The starting design was a 123-residue nanobody with this sequence: QVQLQESGGGLVQAGGSLRLSCTTSGFTFDDYLLSWFRQAPGEEREFVGAIDVISGKTDYADSVKGRFTISRDNAKNTFYLQMNSLKTEDTAVYYCAAKDIVSPSASGSPVYWGQGTQVTVSS

Its target was a bacterial DUF2188 domain-containing protein: MSLSILQLVGSHGGWRLIDNGTPSFWFLEREQAMQIARVIADSRAGLRFIPTRIEAENDAGELELVASFP

Here is the predicted structure of the unmutated complex.
Amino acid sequence: MSLSILQLVGSHGGWRLIDNGTPSFWFLEREQAMQIARVIADSRAGLRFIPTRIEAENDAGELELVASFP
Amino acid sequence: QVQLQESGGGLVQAGGSLRLSCTTSGFTFDDYLLSWFRQAPGEEREFVGAIDVISGKTDYADSVKGRFTISRDNAKNTFYLQMNSLKTEDTAVYYCAAKDIVSPSASGSPVYWGQGTQVTVSS
Repeated sequence: MSLSILQLVGSHGGWRLIDNGTPSFWFLEREQAMQIARVIADSRAGLRFIPTRIEAENDAGELELVASFP
Repeated sequence: QVQLQESGGGLVQAGGSLRLSCTTSGFTFDDYLLSWFRQAPGEEREFVGAIDVISGKTDYADSVKGRFTISRDNAKNTFYLQMNSLKTEDTAVYYCAAKDIVSPSASGSPVYWGQGTQVTVSS
């Protein structure tokens, strides 16, 4: 089984979702980015049984683990 | 090949309604996140809303909640953005997008984008 990691990074005044290293959607609001990342992670873990983690940049620009699925 | 094509854009007065369509092809029966984004000149492509194909759950940007609704018609391989109570700040090029969320790889899955359709809301 592979591990799946979604990362939310600050970009252009908003937030970029990075899926296993591949840049994808951009969101103006952090909460919206988090909600979509949770949808993806929940589906990936629940439908494909691939554990998925969400990391997000903190105020210092460092990635922190913010959720795990399951 | 996954392909997406938007239609239904145009000129509408503020307070009016418009329905955009996104016709899709090249999907297998894999789970996709289907979404709408919009882009005004000089800005990033902003999230509008999404629907999870399997669960049917929807999510929307705060700026459009209560006014916009995403739906789908699997028999027609089409999903929709119903836009009500339109405002001039809704003026943008609207893009539909699809992301395979079931088949991840080490590099992740790409986003597939349509070509965009212009929506102009006049006051």

All structures and binding effects here were computed, not measured in a laboratory. Residues are numbered sequentially along each chain, not by an antibody scheme.

The nanobody leaned heavily on its framework. Its Phe37 and Trp113 lay against target Phe25, its Phe47 covered target Phe27, Gln32 and Ile36, and its Glu44 formed a salt bridge with target Arg16. CDR2 met the target's helical surface, while CDR3 reached across both helix and strands, pairing its Lys99 with target Asp19. Each round edited the best design so far, which I will call the baseline.

## Round 1: D59S/S107L

When D59S/S107L was introduced, predicted binding improved greatly, and both edits entered the baseline. In CDR2, Asp59 had hydrogen-bonded to target Gln32, whereas the smaller, neutral serine bonded to nearby Gln35. In CDR3, Leu107 gave up a backbone hydrogen bond to target Thr22 and settled against target Ser4 and Arg44. Next to it, binder Gly108 gained backbone bonds to target Asp19 and Thr22. This round alone could not tell which edit helped.

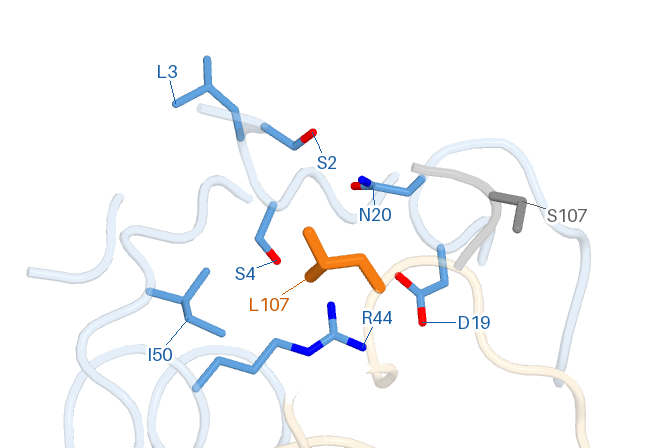
S107L, with the old binder laid onto the new pose, showing the old side chain in gray, the new one in orange, and target residues including Ser4 and Arg44 in blue. In every panel, a dashed line is a polar contact in that particular model; the text goes by what most predictions agree on, which may be fewer bonds.

## Round 2: S105G

Per the model, binding after S105G moved sharply downward. Binder Ser105 had no lasting contact with the target in this baseline, and the variant could not be placed reliably, so the contacts did not explain the loss. Glycine may have made this particular version of CDR3 too flexible.

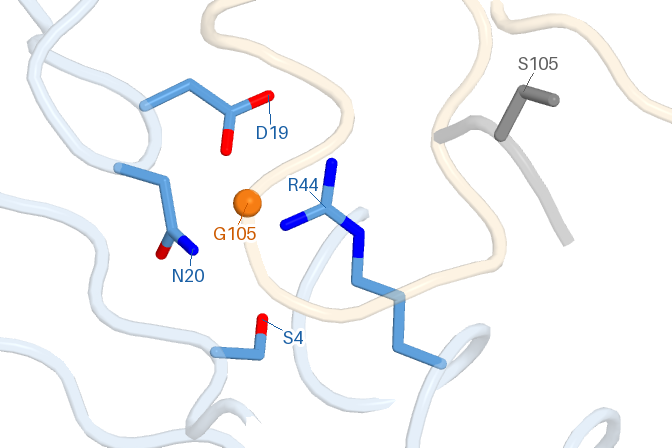
S105G laid onto the earlier pose, near target Asp19, Asn20 and Arg44.

## Round 3: L33N/I101Q

Engineered into the baseline, L33N/I101Q loosened predicted binding severely. Leu33 in CDR1 had rested on target Phe25 and Ile40, and Ile101 in CDR3 had shared that same isoleucine. No dependable pose emerged. Two polar amides were probably poor partners for this greasy patch, though neither edit was tested alone.

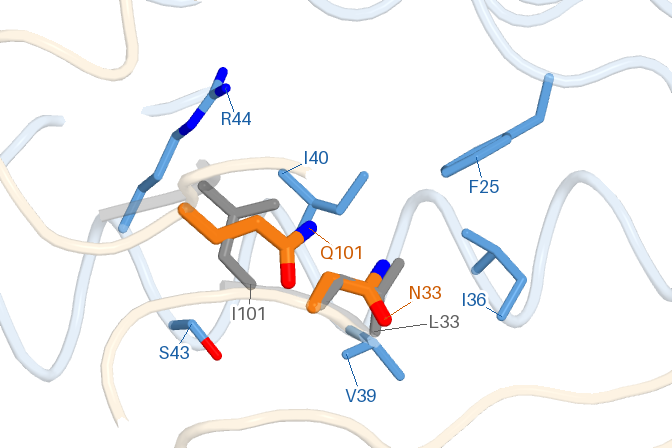
L33N/I101Q laid onto the earlier pose, near target Phe25, Ile36 and Ile40.

## Round 4: G108K

Going by the prediction, G108K weakened binding greatly. Binder Gly108's backbone bonds to target Asp19 and Thr22 disappeared, and the lysine merely grazed Thr22. Binder Ala106 and Leu107 also lost their hold on target Arg44. I would infer that a side chain here kept the loop from lying close to the target's strands.

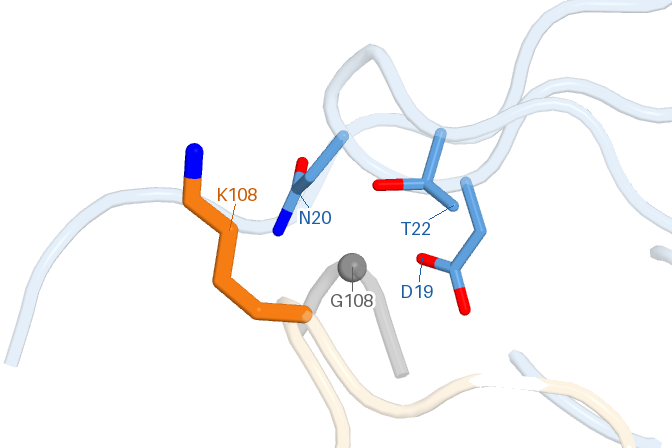
G108K beside target Asp19, Asn20 and Thr22.

## Round 5: S35R/I54V

For S35R/I54V, the computed result was a large loss relative to the baseline. Binder Ser35 had sat at the edge of target Phe25, and binder Ile54 against target Leu47. The variant's placement was uncertain. A long, charged arginine beside the aromatic ring seemed a likelier cause than the modest trim to valine, but the two were not separated.

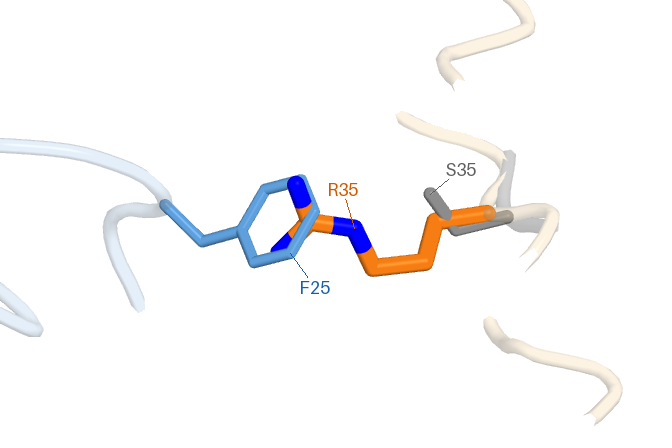
S35R laid onto the earlier pose, beside target Phe25.

## Round 6: D52M/A97Y/V111S

The expected effect of D52M/A97Y/V111S was much weaker binding. Binder Met52 kept the aspartate's contact with target Val39 and added Ser43, while binder Tyr97 engaged target Phe25 more fully than alanine had. However, shrinking binder Val111 to serine removed its contacts with target Ser24 and Phe25, and CDR3 lost backbone bonds to target Arg44 and Arg48. The added bulk apparently could not compensate.

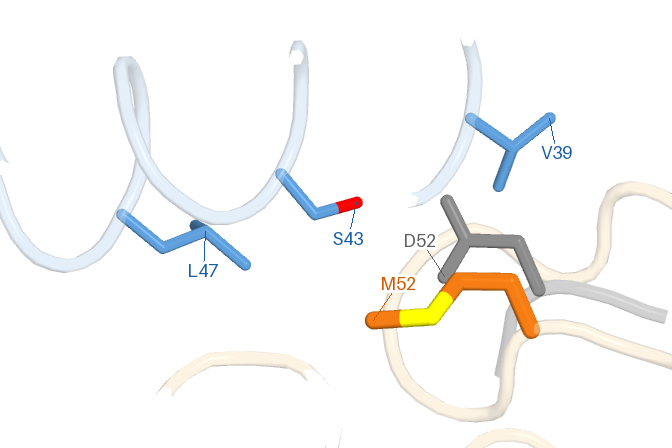
D52M beside target Val39, Ser43 and Leu47.

## Round 7: L33T/L107Q

When L33T/L107Q went into the baseline, modelled binding declined steeply. Binder Thr33 only brushed target Phe25, where leucine had covered both that ring and Ile40. Binder Gln107 left target Ser4 and Arg44 for faint contact with Asn20 and Thr22. As in round 3, a polar replacement for Leu33 accompanied a loss, again with a second edit clouding the cause.

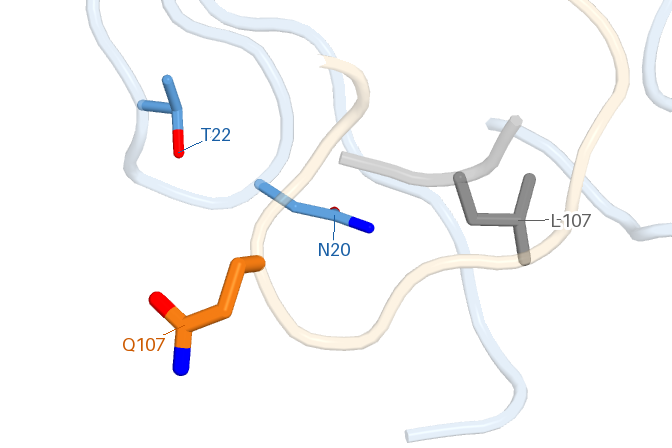
L107Q near target Asn20 and Thr22, with the old binder laid onto the new pose.

## Round 8: D31L/K99R/G108R

According to the model, D31L/K99R/G108R sent binding far below the baseline. Binder Asp31 and Lys99 had formed salt bridges with target Arg48 and Asp19, respectively, and the variant found no convincing pose. Leucine could not replace the first charge, although arginine preserved the second. Given round 4, losing binder Gly108 might have been enough by itself.

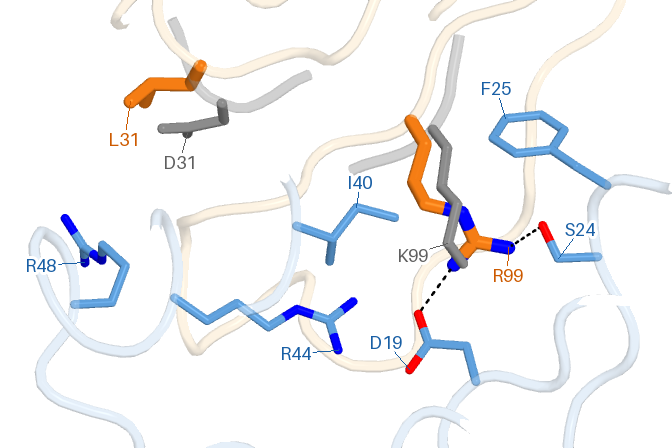
D31L/K99R with target residues including Asp19, Phe25 and Arg48.

## Round 9: D52I/V102E/G108P

Built into the baseline, D52I/V102E/G108P loosened computed binding markedly. Binder Ile52 stayed on target Val39, and binder Glu102 gained a salt bridge with target Arg48. But Pro108, which has no backbone amide hydrogen to donate, lost the glycine's bonds, and its CDR3 neighbours let go of target Arg44. An attractive new charge pair did not rescue the combination.

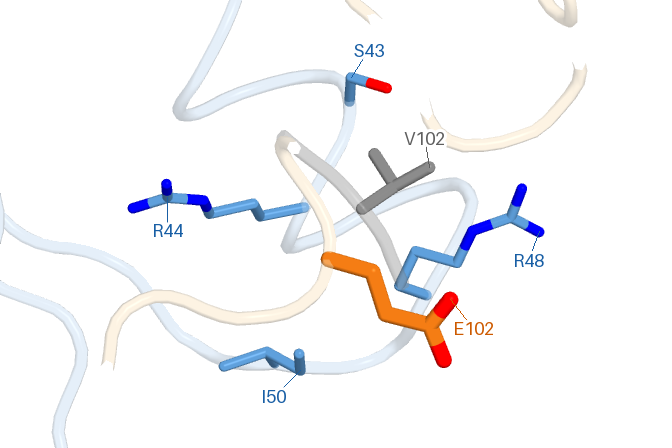
V102E beside target Ser43, Arg44, Arg48 and Ile50.

## Round 10: A50I/V102E/G108Q

The prediction for A50I/V102E/G108Q was that it weakened binding greatly. Binder Ile50 met target Ile36 more fully than alanine had, and binder Glu102 lay against target Arg48, this time without a salt bridge. Binder Gln108 only skimmed target Thr22, and binder Leu33 slipped off target Phe25. Once more, suspicion fell on replacing the glycine and losing its backbone bonds.

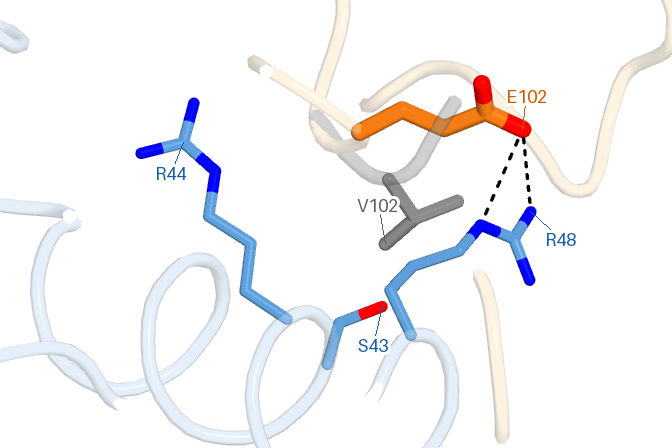
V102E beside target Ser43, Arg44 and Arg48.

## Round 11: S35Y/V102Y/S109L

Binding was next modelled for S35Y/V102Y/S109L, and the result was a heavy loss. Binder Ser35 had lightly touched target Phe25, and binder Ser109 had done likewise at target Asp19 and Thr22. Binder Val102 had contacted target Ser43 and Arg48. All three side chains grew, so crowding was plausible, but there was no trustworthy pose to confirm it.

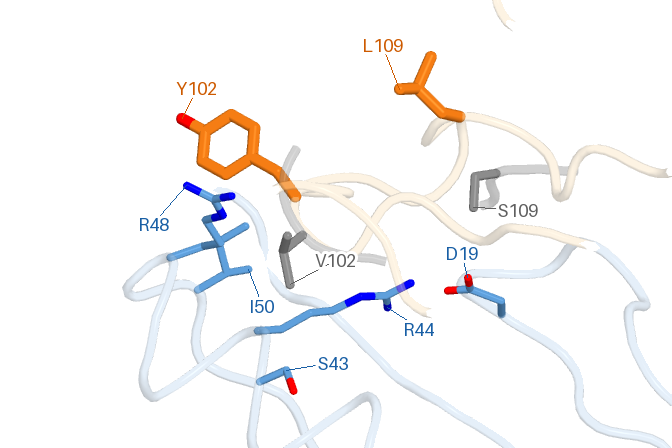
V102Y/S109L with target residues including Asp19, Arg44 and Arg48.

## Round 12: S35Y/K99V

The predicted effect of S35Y/K99V was far weaker binding. Binder Lys99 had done two jobs, pairing with target Asp19 and lying along target Phe25. Valine offered neither the charge nor the reach, and binder Tyr35 may have crowded that same ring. With the pose unresolved, either edit could have been responsible.

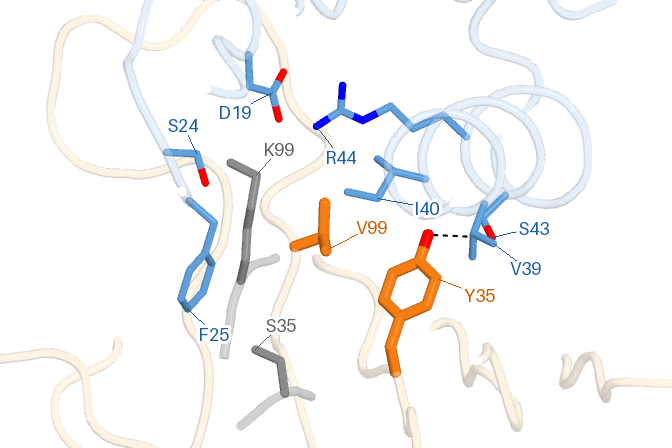
S35Y/K99V with target residues including Asp19, Phe25 and Ile40.

## Round 13: I101P/S109R

With I101P/S109R introduced, predicted binding declined sharply. Binder Ile101 had contacted target Ile40 and made a backbone hydrogen bond to Arg44. Proline could have distorted that backbone, while binder Arg109 put bulk where serine had only just met the target. Both ideas stayed tentative, since the model could not settle on a placement.

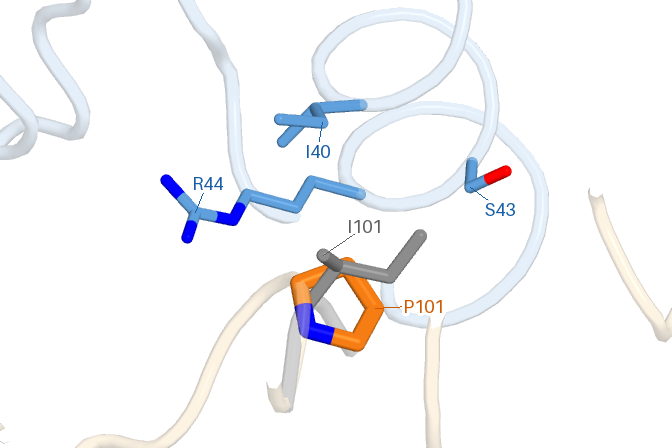
I101P laid onto the earlier pose, near target Ile40, Ser43 and Arg44.

## Round 14: L107S

Per the model, binding after L107S moved upward, and this became the baseline. The restored serine gave up leucine's contacts with target Ser4 and Arg44 and recovered its backbone bond to Thr22. Elsewhere, binder Ser59 added a hydrogen bond to target Gln32, and binder Leu33 shifted from target Phe25 to Ile36.

This design differed from the start only by D59S, so the large predicted gain of round 1 could now be credited to that edit. A small, neutral hydroxyl seemed to suit the two target glutamines better than a carboxylate did.

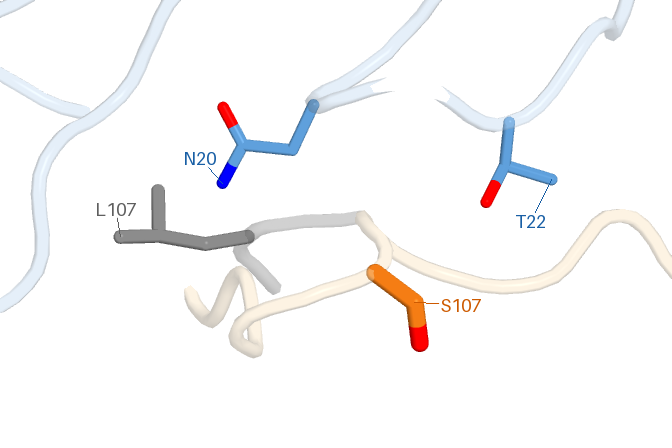
L107S near target Asn20 and Thr22, with the old binder laid onto the new pose.

## Round 15: I54R/S103R

Engineered into the new baseline, I54R/S103R roughly preserved predicted binding, and the pair was not kept. Binder Arg54 rested on target Leu47 as isoleucine had, presumably through its hydrocarbon stem. Binder Arg103 brought a like charge near target Arg48, which serine had scarcely touched, with no clear net penalty.

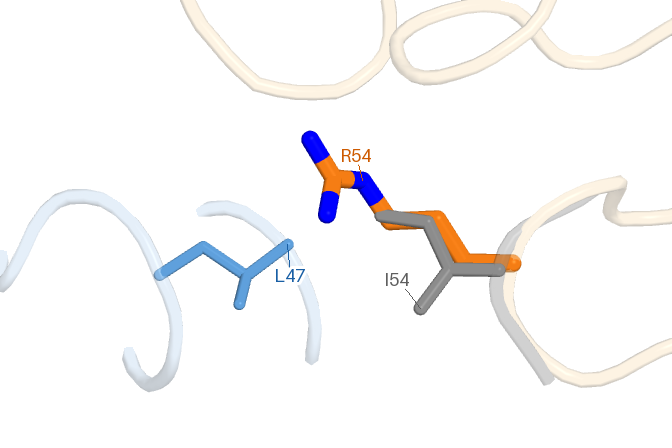
I54R beside target Leu47.

## Round 16: D52V/I54R/S105G

Going by the model, D52V/I54R/S105G strengthened binding, and all three edits were carried forward. Binder Val52 touched target Val39 more lightly than aspartate had, binder Arg54 stayed on target Leu47, and binder Gly105 kept serine's backbone bond to target Asn20. Binder Leu33 regained target Phe25, but other contacts were lost, leaving no clear explanation for the gain.

S105G had been very costly in round 2, when binder residue 107 was leucine. Its effect probably depended on the surrounding sequence.

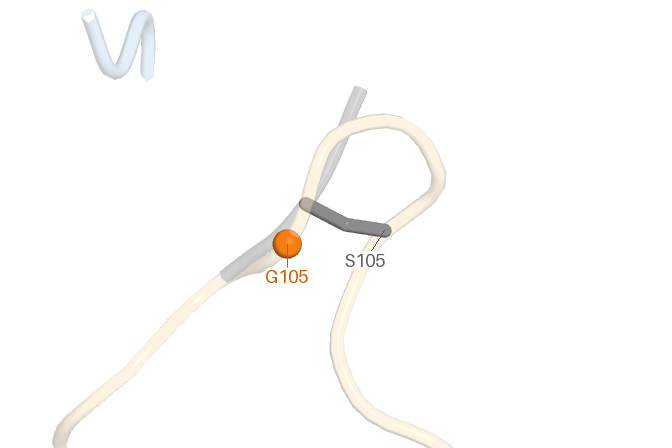
S105G, with no target residue close enough to be drawn.

## Round 17: A106S

For A106S, the computed result was near parity with the baseline, which stayed unchanged. Alanine and serine at this CDR3 position both only grazed target Asn20, so the added hydroxyl apparently had little to do.

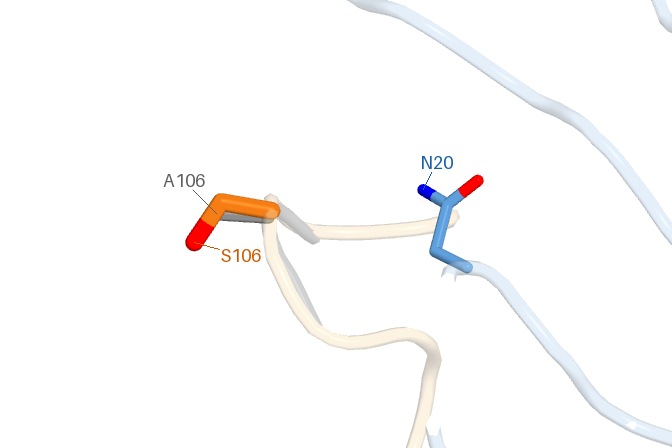
A106S beside target Asn20.

## What the predictions favored

The best design came from round 16. It carried D52V/I54R/D59S/S105G and was predicted to bind far better than the start, with a confidently modelled interface.

Its sequence was: QVQLQESGGGLVQAGGSLRLSCTTSGFTFDDYLLSWFRQAPGEEREFVGAIVVRSGKTSYADSVKGRFTISRDNAKNTFYLQMNSLKTEDTAVYYCAAKDIVSPGASGSPVYWGQGTQVTVSS

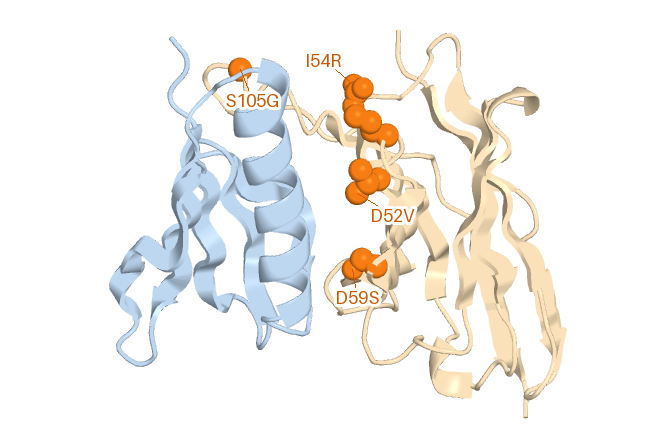
The whole final complex, with the target in pale blue, the binder in pale orange, and side chains that differ from the start as orange spheres.

The predictions favored a hydrophobic centre, with binder Leu33, Phe37, Phe47, Ile101, Val111 and Trp113 covering target Phe25, Phe27, Ile36 and Ile40. Around it, binder Asp31, Glu44 and Lys99 supplied opposite charges for target Arg48, Arg16 and Asp19, respectively. The clearest single gain came from serine at binder position 59, facing target Gln32 and Gln35. Position 54 was more permissive, reaching target Leu47 with either isoleucine or arginine.

In CDR3, the predictions favored small residues from 105 to 109, whose backbone could bond to target Asp19, Asn20 and Thr22. The plainest thing to avoid was replacing binder Gly108. On the less direct evidence of combined edits, the predictions also argued against polar residues at binder positions 33, 101 and 111, bulk at 35 and 109, and replacing Lys99.